The target is a DUF3806 domain-containing protein from Microbulbifer, possibly a single domain of the full protein. Its site consists of an exposed strand edge, a neighbouring helix with a largely hydrophobic face, and the loop leading into that helix. All structures and binding effects here are computed predictions and may not hold in an experiment.

Target sequence: MKTMFLLLFLYSGLSYGSTPEAVASKYLENFSSHRYSAAAKMIYCGEGLSEAELSDKYAGLSKELKFLDDEFGAVTQYNVSNDHMYVAATLGCGSHDFLETNLGSAKVVVFGVTYNNKSPGYIVVKLISVNDKFLPITVDHGIPMDGLFSTARIMSVYKKLTEL

The starting design is an 83-residue minibinder: KRDIKLDVSIPGVPQEEIDKFVKDFTKELKEMLKKVKSKDEKKVIEKALKDLKDWKENNPDNVELLRQILADFANSLAKAKYQ

Binder residues K5, D7 and S9 pair through their backbones with target T90, A88 and Y86, extending the target's sheet. The binder's helix 1 covers the target around M145 and L148, while its helix 3 lies against target M155, Y158 and K159. Each round changes the binder and is compared with the running best, initially this design.

Round 1 makes R2E/L77F, and the variant ranks lower. Binder R2 forms a salt bridge with target E64, so a glutamate would replace attraction with repulsion. L77 rests on target M155, where a ring might fit less easily. The variant has no reliable pose, leaving both explanations tentative.

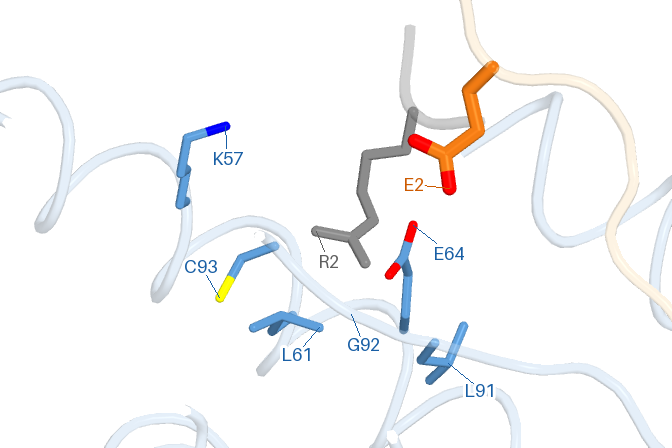
R2E near target L61, E64 and G92, with the variant laid onto the earlier pose; the old side chain is gray, the new one orange and target residues blue. Here and below, any dashes link polar atoms that lie close in one sampled model; the text goes by what most predictions agree on, which may be fewer bonds.

With K1N/E28F in round 2, the design falls far behind in the prediction. K1 has no lasting target contact, but E28 hydrogen-bonds to the backbone of target L148, which phenylalanine's side chain cannot do. That loss is a plausible cause, although the new binding geometry is unresolved.

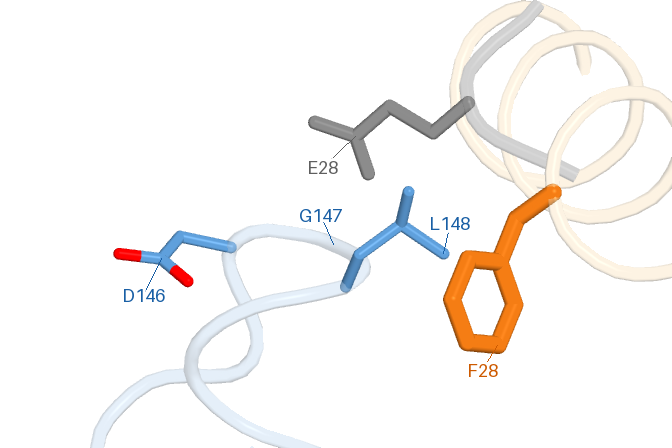
E28F beside target D146, G147 and L148.

Round 3, F21L/A78R, underperforms in silico. Leucine offers less surface than F21 for covering target M85 and M145, and arginine brings a long, charged chain where A78 meets target M155 and Y158. Without a trustworthy pose, either could be responsible.

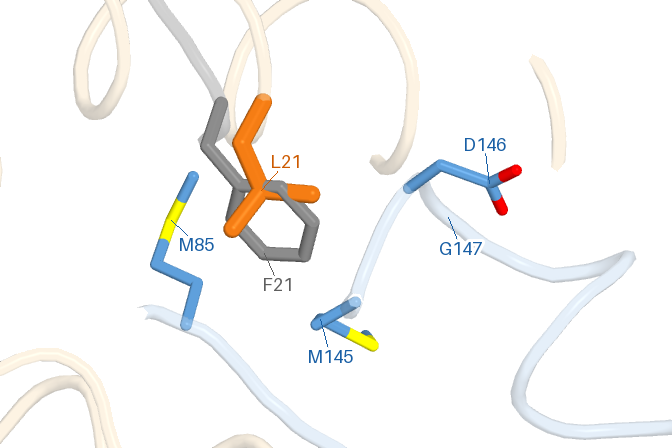
F21L beside target M85 and M145.

Round 4 combines I4S/V8K/A78L and ranks far lower, with the binder's placement uncertain. I4 lies among target L91, Y158 and L161, and V8 against target V87. A small polar residue and a charged one probably suit these greasy surfaces poorly. The added bulk at 78, beside target M155, cannot be judged separately.

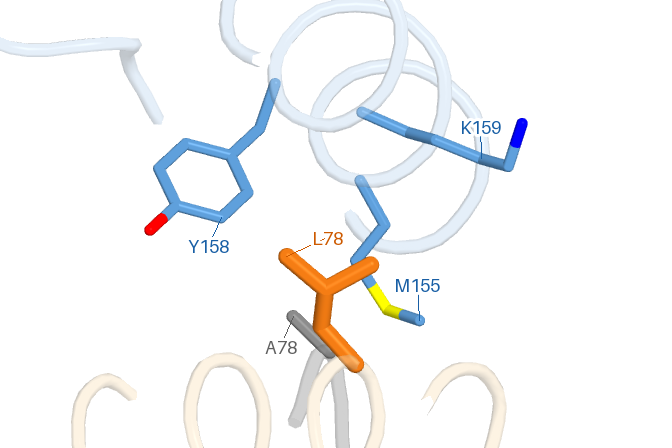
A78L near target M155, Y158 and K159, with the variant laid onto the earlier pose.

Under K5R/Y82E in round 5, predicted affinity decreases. K5 bonds to target T90 through its backbone, which arginine could also do. The likelier cost is exchanging the Y82 ring, which covers target M155 and K159, for a carboxylate, though no dependable pose confirms this.

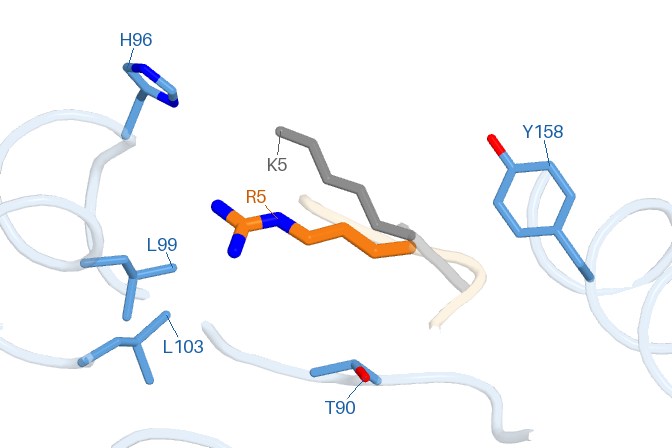
K5R near target T90, H96 and L99.

Round 6 introduces P11K/Y82F, and the modelled interface improves greatly. P11, on the binder's strand, only grazes target D83 and H84, and proline has no backbone NH to donate. K11 lies against H84 and forms a backbone hydrogen bond with it, lengthening the strand pairing. Binder S9 also gains a bond to H84, while V13 loses its hold on H84 and M85. F82 keeps target M155 and K159 and adds Y158. The longer pairing is an attractive explanation, but the changes arrive together. Both enter the running best.

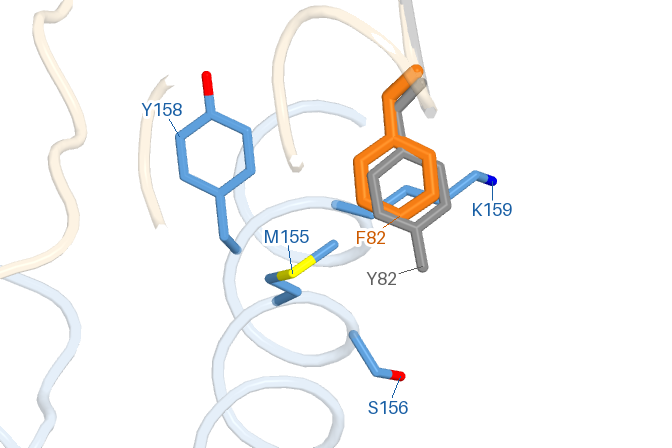
Y82F against target M155, Y158 and K159.

In round 7, I4L/K11R ranks about level and is not kept. L4 still meets target L91, Y158 and L161, though not T162. R11 preserves the backbone bond to target H84, as expected of an interaction that needs no particular side chain.

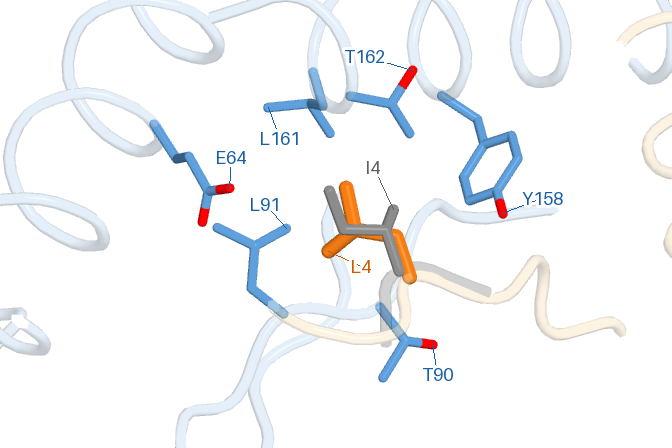
I4L among target L91, Y158, L161 and T162.

Round 8 tries L6N/L29F, and predicted affinity decreases sharply. L6 points from the binder's strand onto target I154 and Y158, where an amide would probably be buried without good partners. A ring at 29 might also crowd target L148. The pose is too uncertain to distinguish these possibilities.

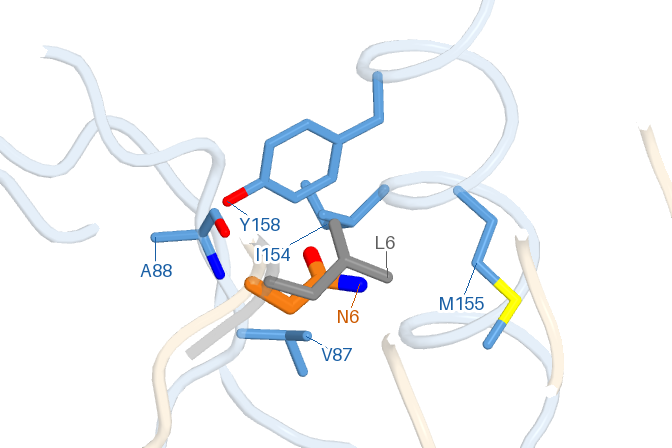
L6N near target V87, I154 and Y158.

The changes in round 9 are L6F/L33A/A74Y, which together outperform the running best in silico. F6 retains target I154 and Y158 and also reaches V87, A89 and M155. A74 in helix 3 scarcely reaches the target, whereas Y74 contacts V87, M145, T151, I154 and M155 and hydrogen-bonds to T151. The two rings appear to fill the space between the target's strand and helix. Binder V8, I10 and L70 gain contact with target M145, while helix 1 gives up some packing. Position 33 stays off the interface. All three changes are carried forward.

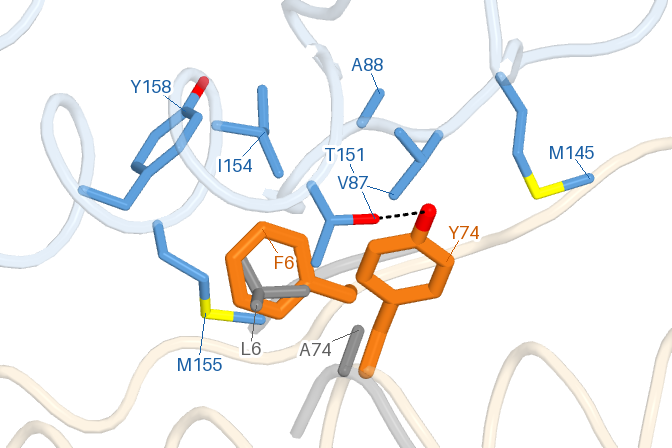
L6F and A74Y among target V87, M145, T151, I154, M155 and Y158.

Round 10, N62D/K81M, leaves predicted affinity about the same and is set aside. Loop position 62 is away from the target. M81 rests on target M155 as K81 does, suggesting that the lysine's carbon chain is what serves there.

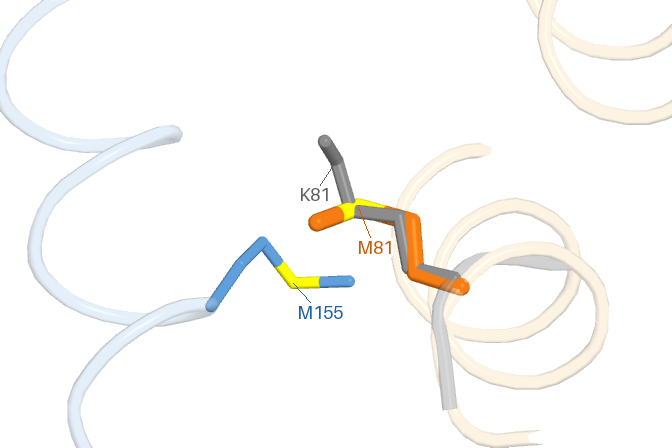
K81M beside target M155.

With G12Y/Y74F in round 11, the modelled interface deteriorates. G12 only brushes target D83, and Y12 adds packing against N82 and D83. F74 keeps most of its hydrophobic neighbours and gains target F149, but loses T151 and its hydrogen bond. Binder F6 and I10 also lose contact with target A89 and M145, respectively. The cost could lie in the missing hydroxyl or in replacing a flexible loop glycine.

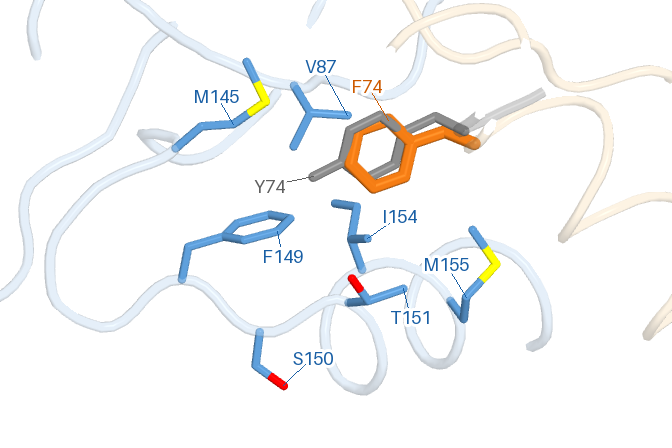
Y74F among target V87, M145, F149, T151 and M155.

Round 12 makes R2K/F82Y and ties in the prediction, so the running best stands. K2 maintains the salt bridge to target E64, and Y82 covers target M155, Y158 and K159, missing only T162. This tolerance of tyrosine suggests that P11K supplied much of the gain in round 6.

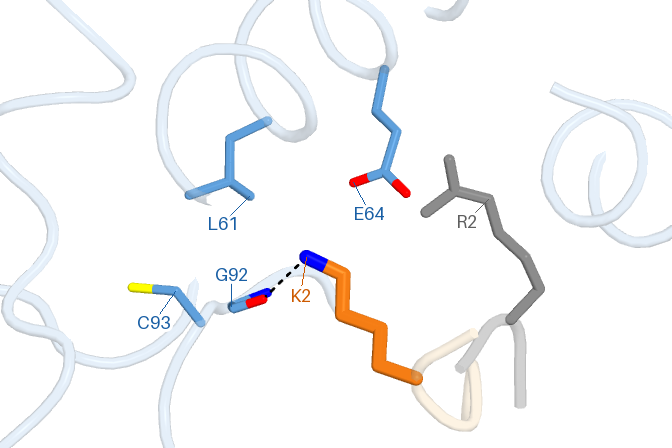
R2K near target L61 and E64, with the old binder laid onto the new pose.

F21M/L77M, in round 13, also performs about equally in silico and is not adopted. M21 still covers target M85 and M145 but lets go of D146, and M77 largely withdraws from target M155. Binder V13 regains target H84 and M85, perhaps offsetting the losses.

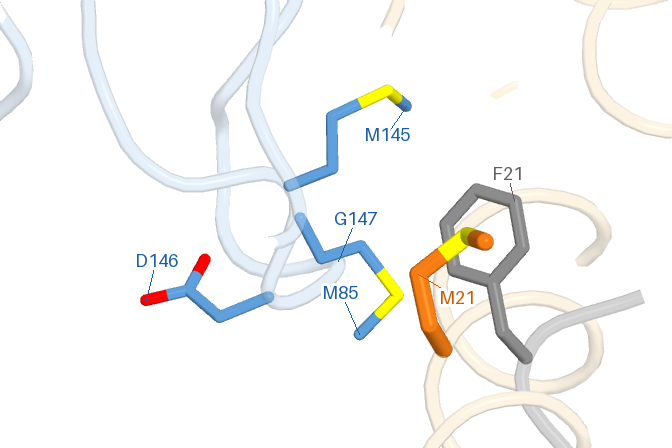
F21M beside target M85, M145 and D146.

Round 14 pairs L70F/Y74F, with no real shift in rank and no change to the running best. F70 contacts target M145 as leucine does. F74 keeps all of the tyrosine's packing without its bond to target T151. The hydroxyl therefore looks dispensable, which points toward G12Y as the liability in round 11.

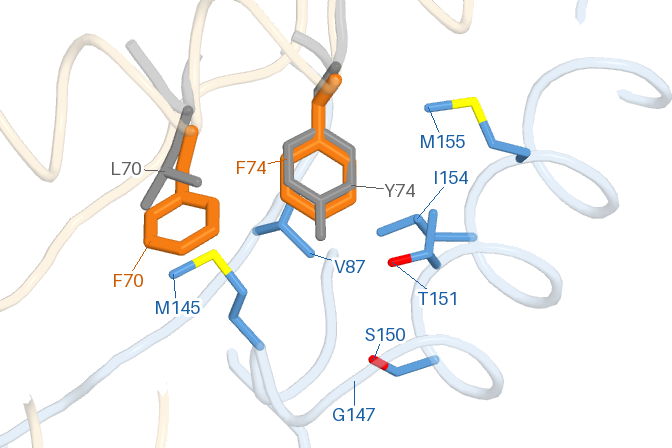
Y74F and L70F near target V87, M145, T151 and M155.

In round 15, R2E/F6W comes out behind in the prediction. E2 loses the salt bridge to target E64 and finds no other partner. W6 gains target A88 and V157 but leaves M155, while binder Y74 loses M145, M155 and its bond to T151. The larger indole may displace its neighbour, although the charge reversal could also account for the decline.

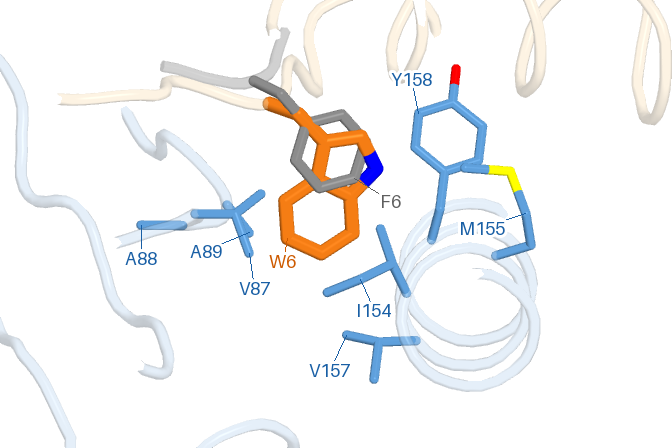
F6W among target V87, A88, I154, M155, V157 and Y158.

Round 16 applies V13I/A33L/A71E, and predicted affinity holds roughly steady, so none is retained. Isoleucine turns a glancing contact with target H84 and M85 into packing, apparently too peripheral to matter much. Positions 33 and 71 make no persistent target contact before or after.

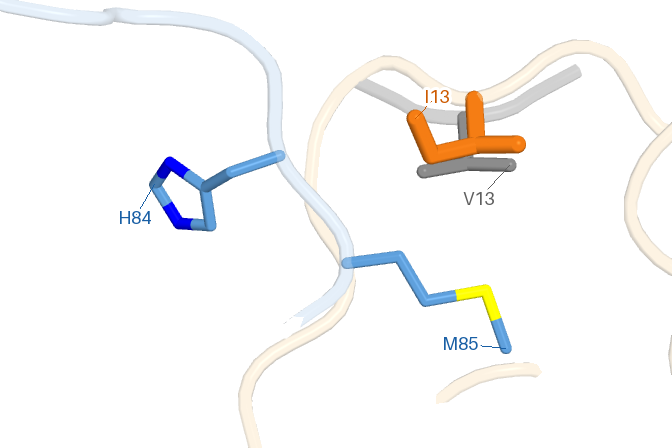
V13I beside target H84 and M85.

Round 17, D7M/A78F/F82S, ranks alongside the running best without replacing it. M7 keeps the backbone bond to target A88, shedding both a salt bridge with target K126 and a like-charge approach to D140, effects that may cancel. S82 leaves the interface, but F78, one helical turn away, takes over its patch on target M155, Y158, K159 and T162. One ring seems able to stand in for the other.

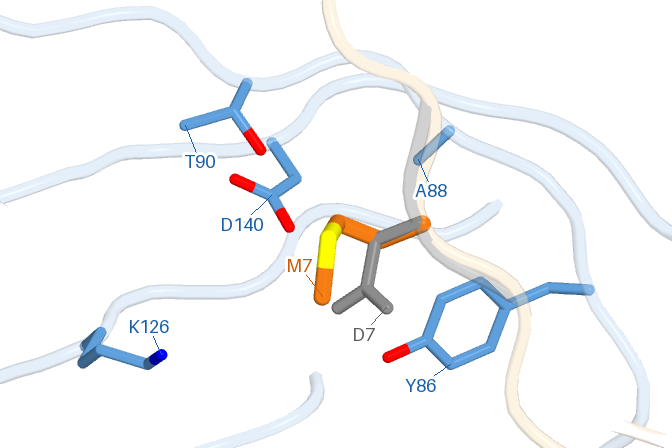
D7M near target A88, K126 and D140.

With F6I/Y74F/K81M in round 18, the modelled interface fares about the same, and the changes are not kept. I6 contacts only target I154 and Y158, F74 preserves the ring's packing without the hydrogen bond, and M81 stays on target M155. Since a smaller hydrophobic residue is tolerated at 6, the ring at 74 probably contributed much of the gain in round 9.

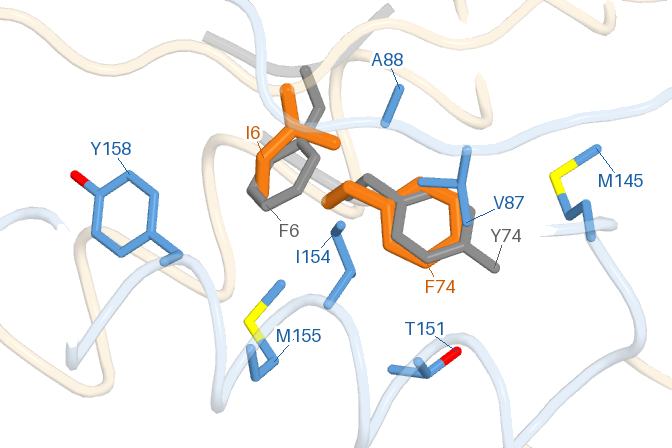
Y74F and F6I among target V87, M145, T151, I154 and Y158.

The best design overall comes from round 9. It carries L6F/P11K/L33A/A74Y/Y82F, ranks far above the start and has a confidently predicted interface.

Final sequence: KRDIKFDVSIKGVPQEEIDKFVKDFTKELKEMAKKVKSKDEKKVIEKALKDLKDWKENNPDNVELLRQILADFYNSLAKAKFQ

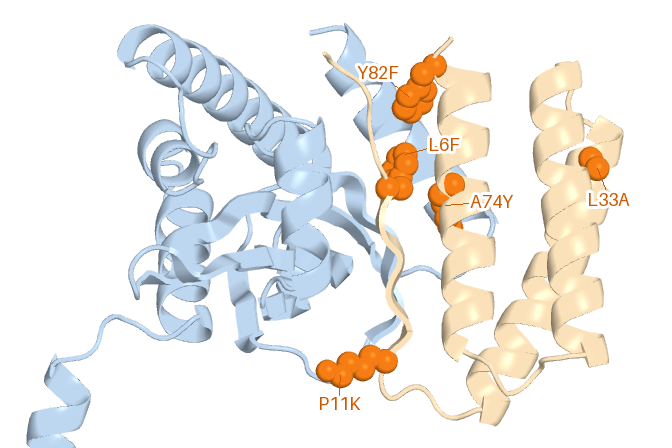
The final complex, with the target pale blue, the binder pale orange and side chains that differ from the start as orange spheres.

Against this target, the predictions favor a binder strand paired through positions 5, 7, 9 and 11 with target T90, A88, Y86 and H84, with lysine or arginine rather than proline at 11. Beside it, they favor hydrophobic residues at 4, 6 and 8, and phenylalanine or tyrosine at 74 to span target V87, M145, I154 and M155. Another ring, at 82 or alternatively 78, covers target M155, Y158 and K159. Position 2 suits a positive charge facing target E64, position 21 suits phenylalanine or methionine over target M85 and M145, and E28 supplies a bond to the target's loop.

The changes to avoid, each seen only in combination with others, are polar residues at 4, 6 or 8, glutamate at 2 or 82, arginine at 78, tryptophan at 6, and rings in place of G12 or E28.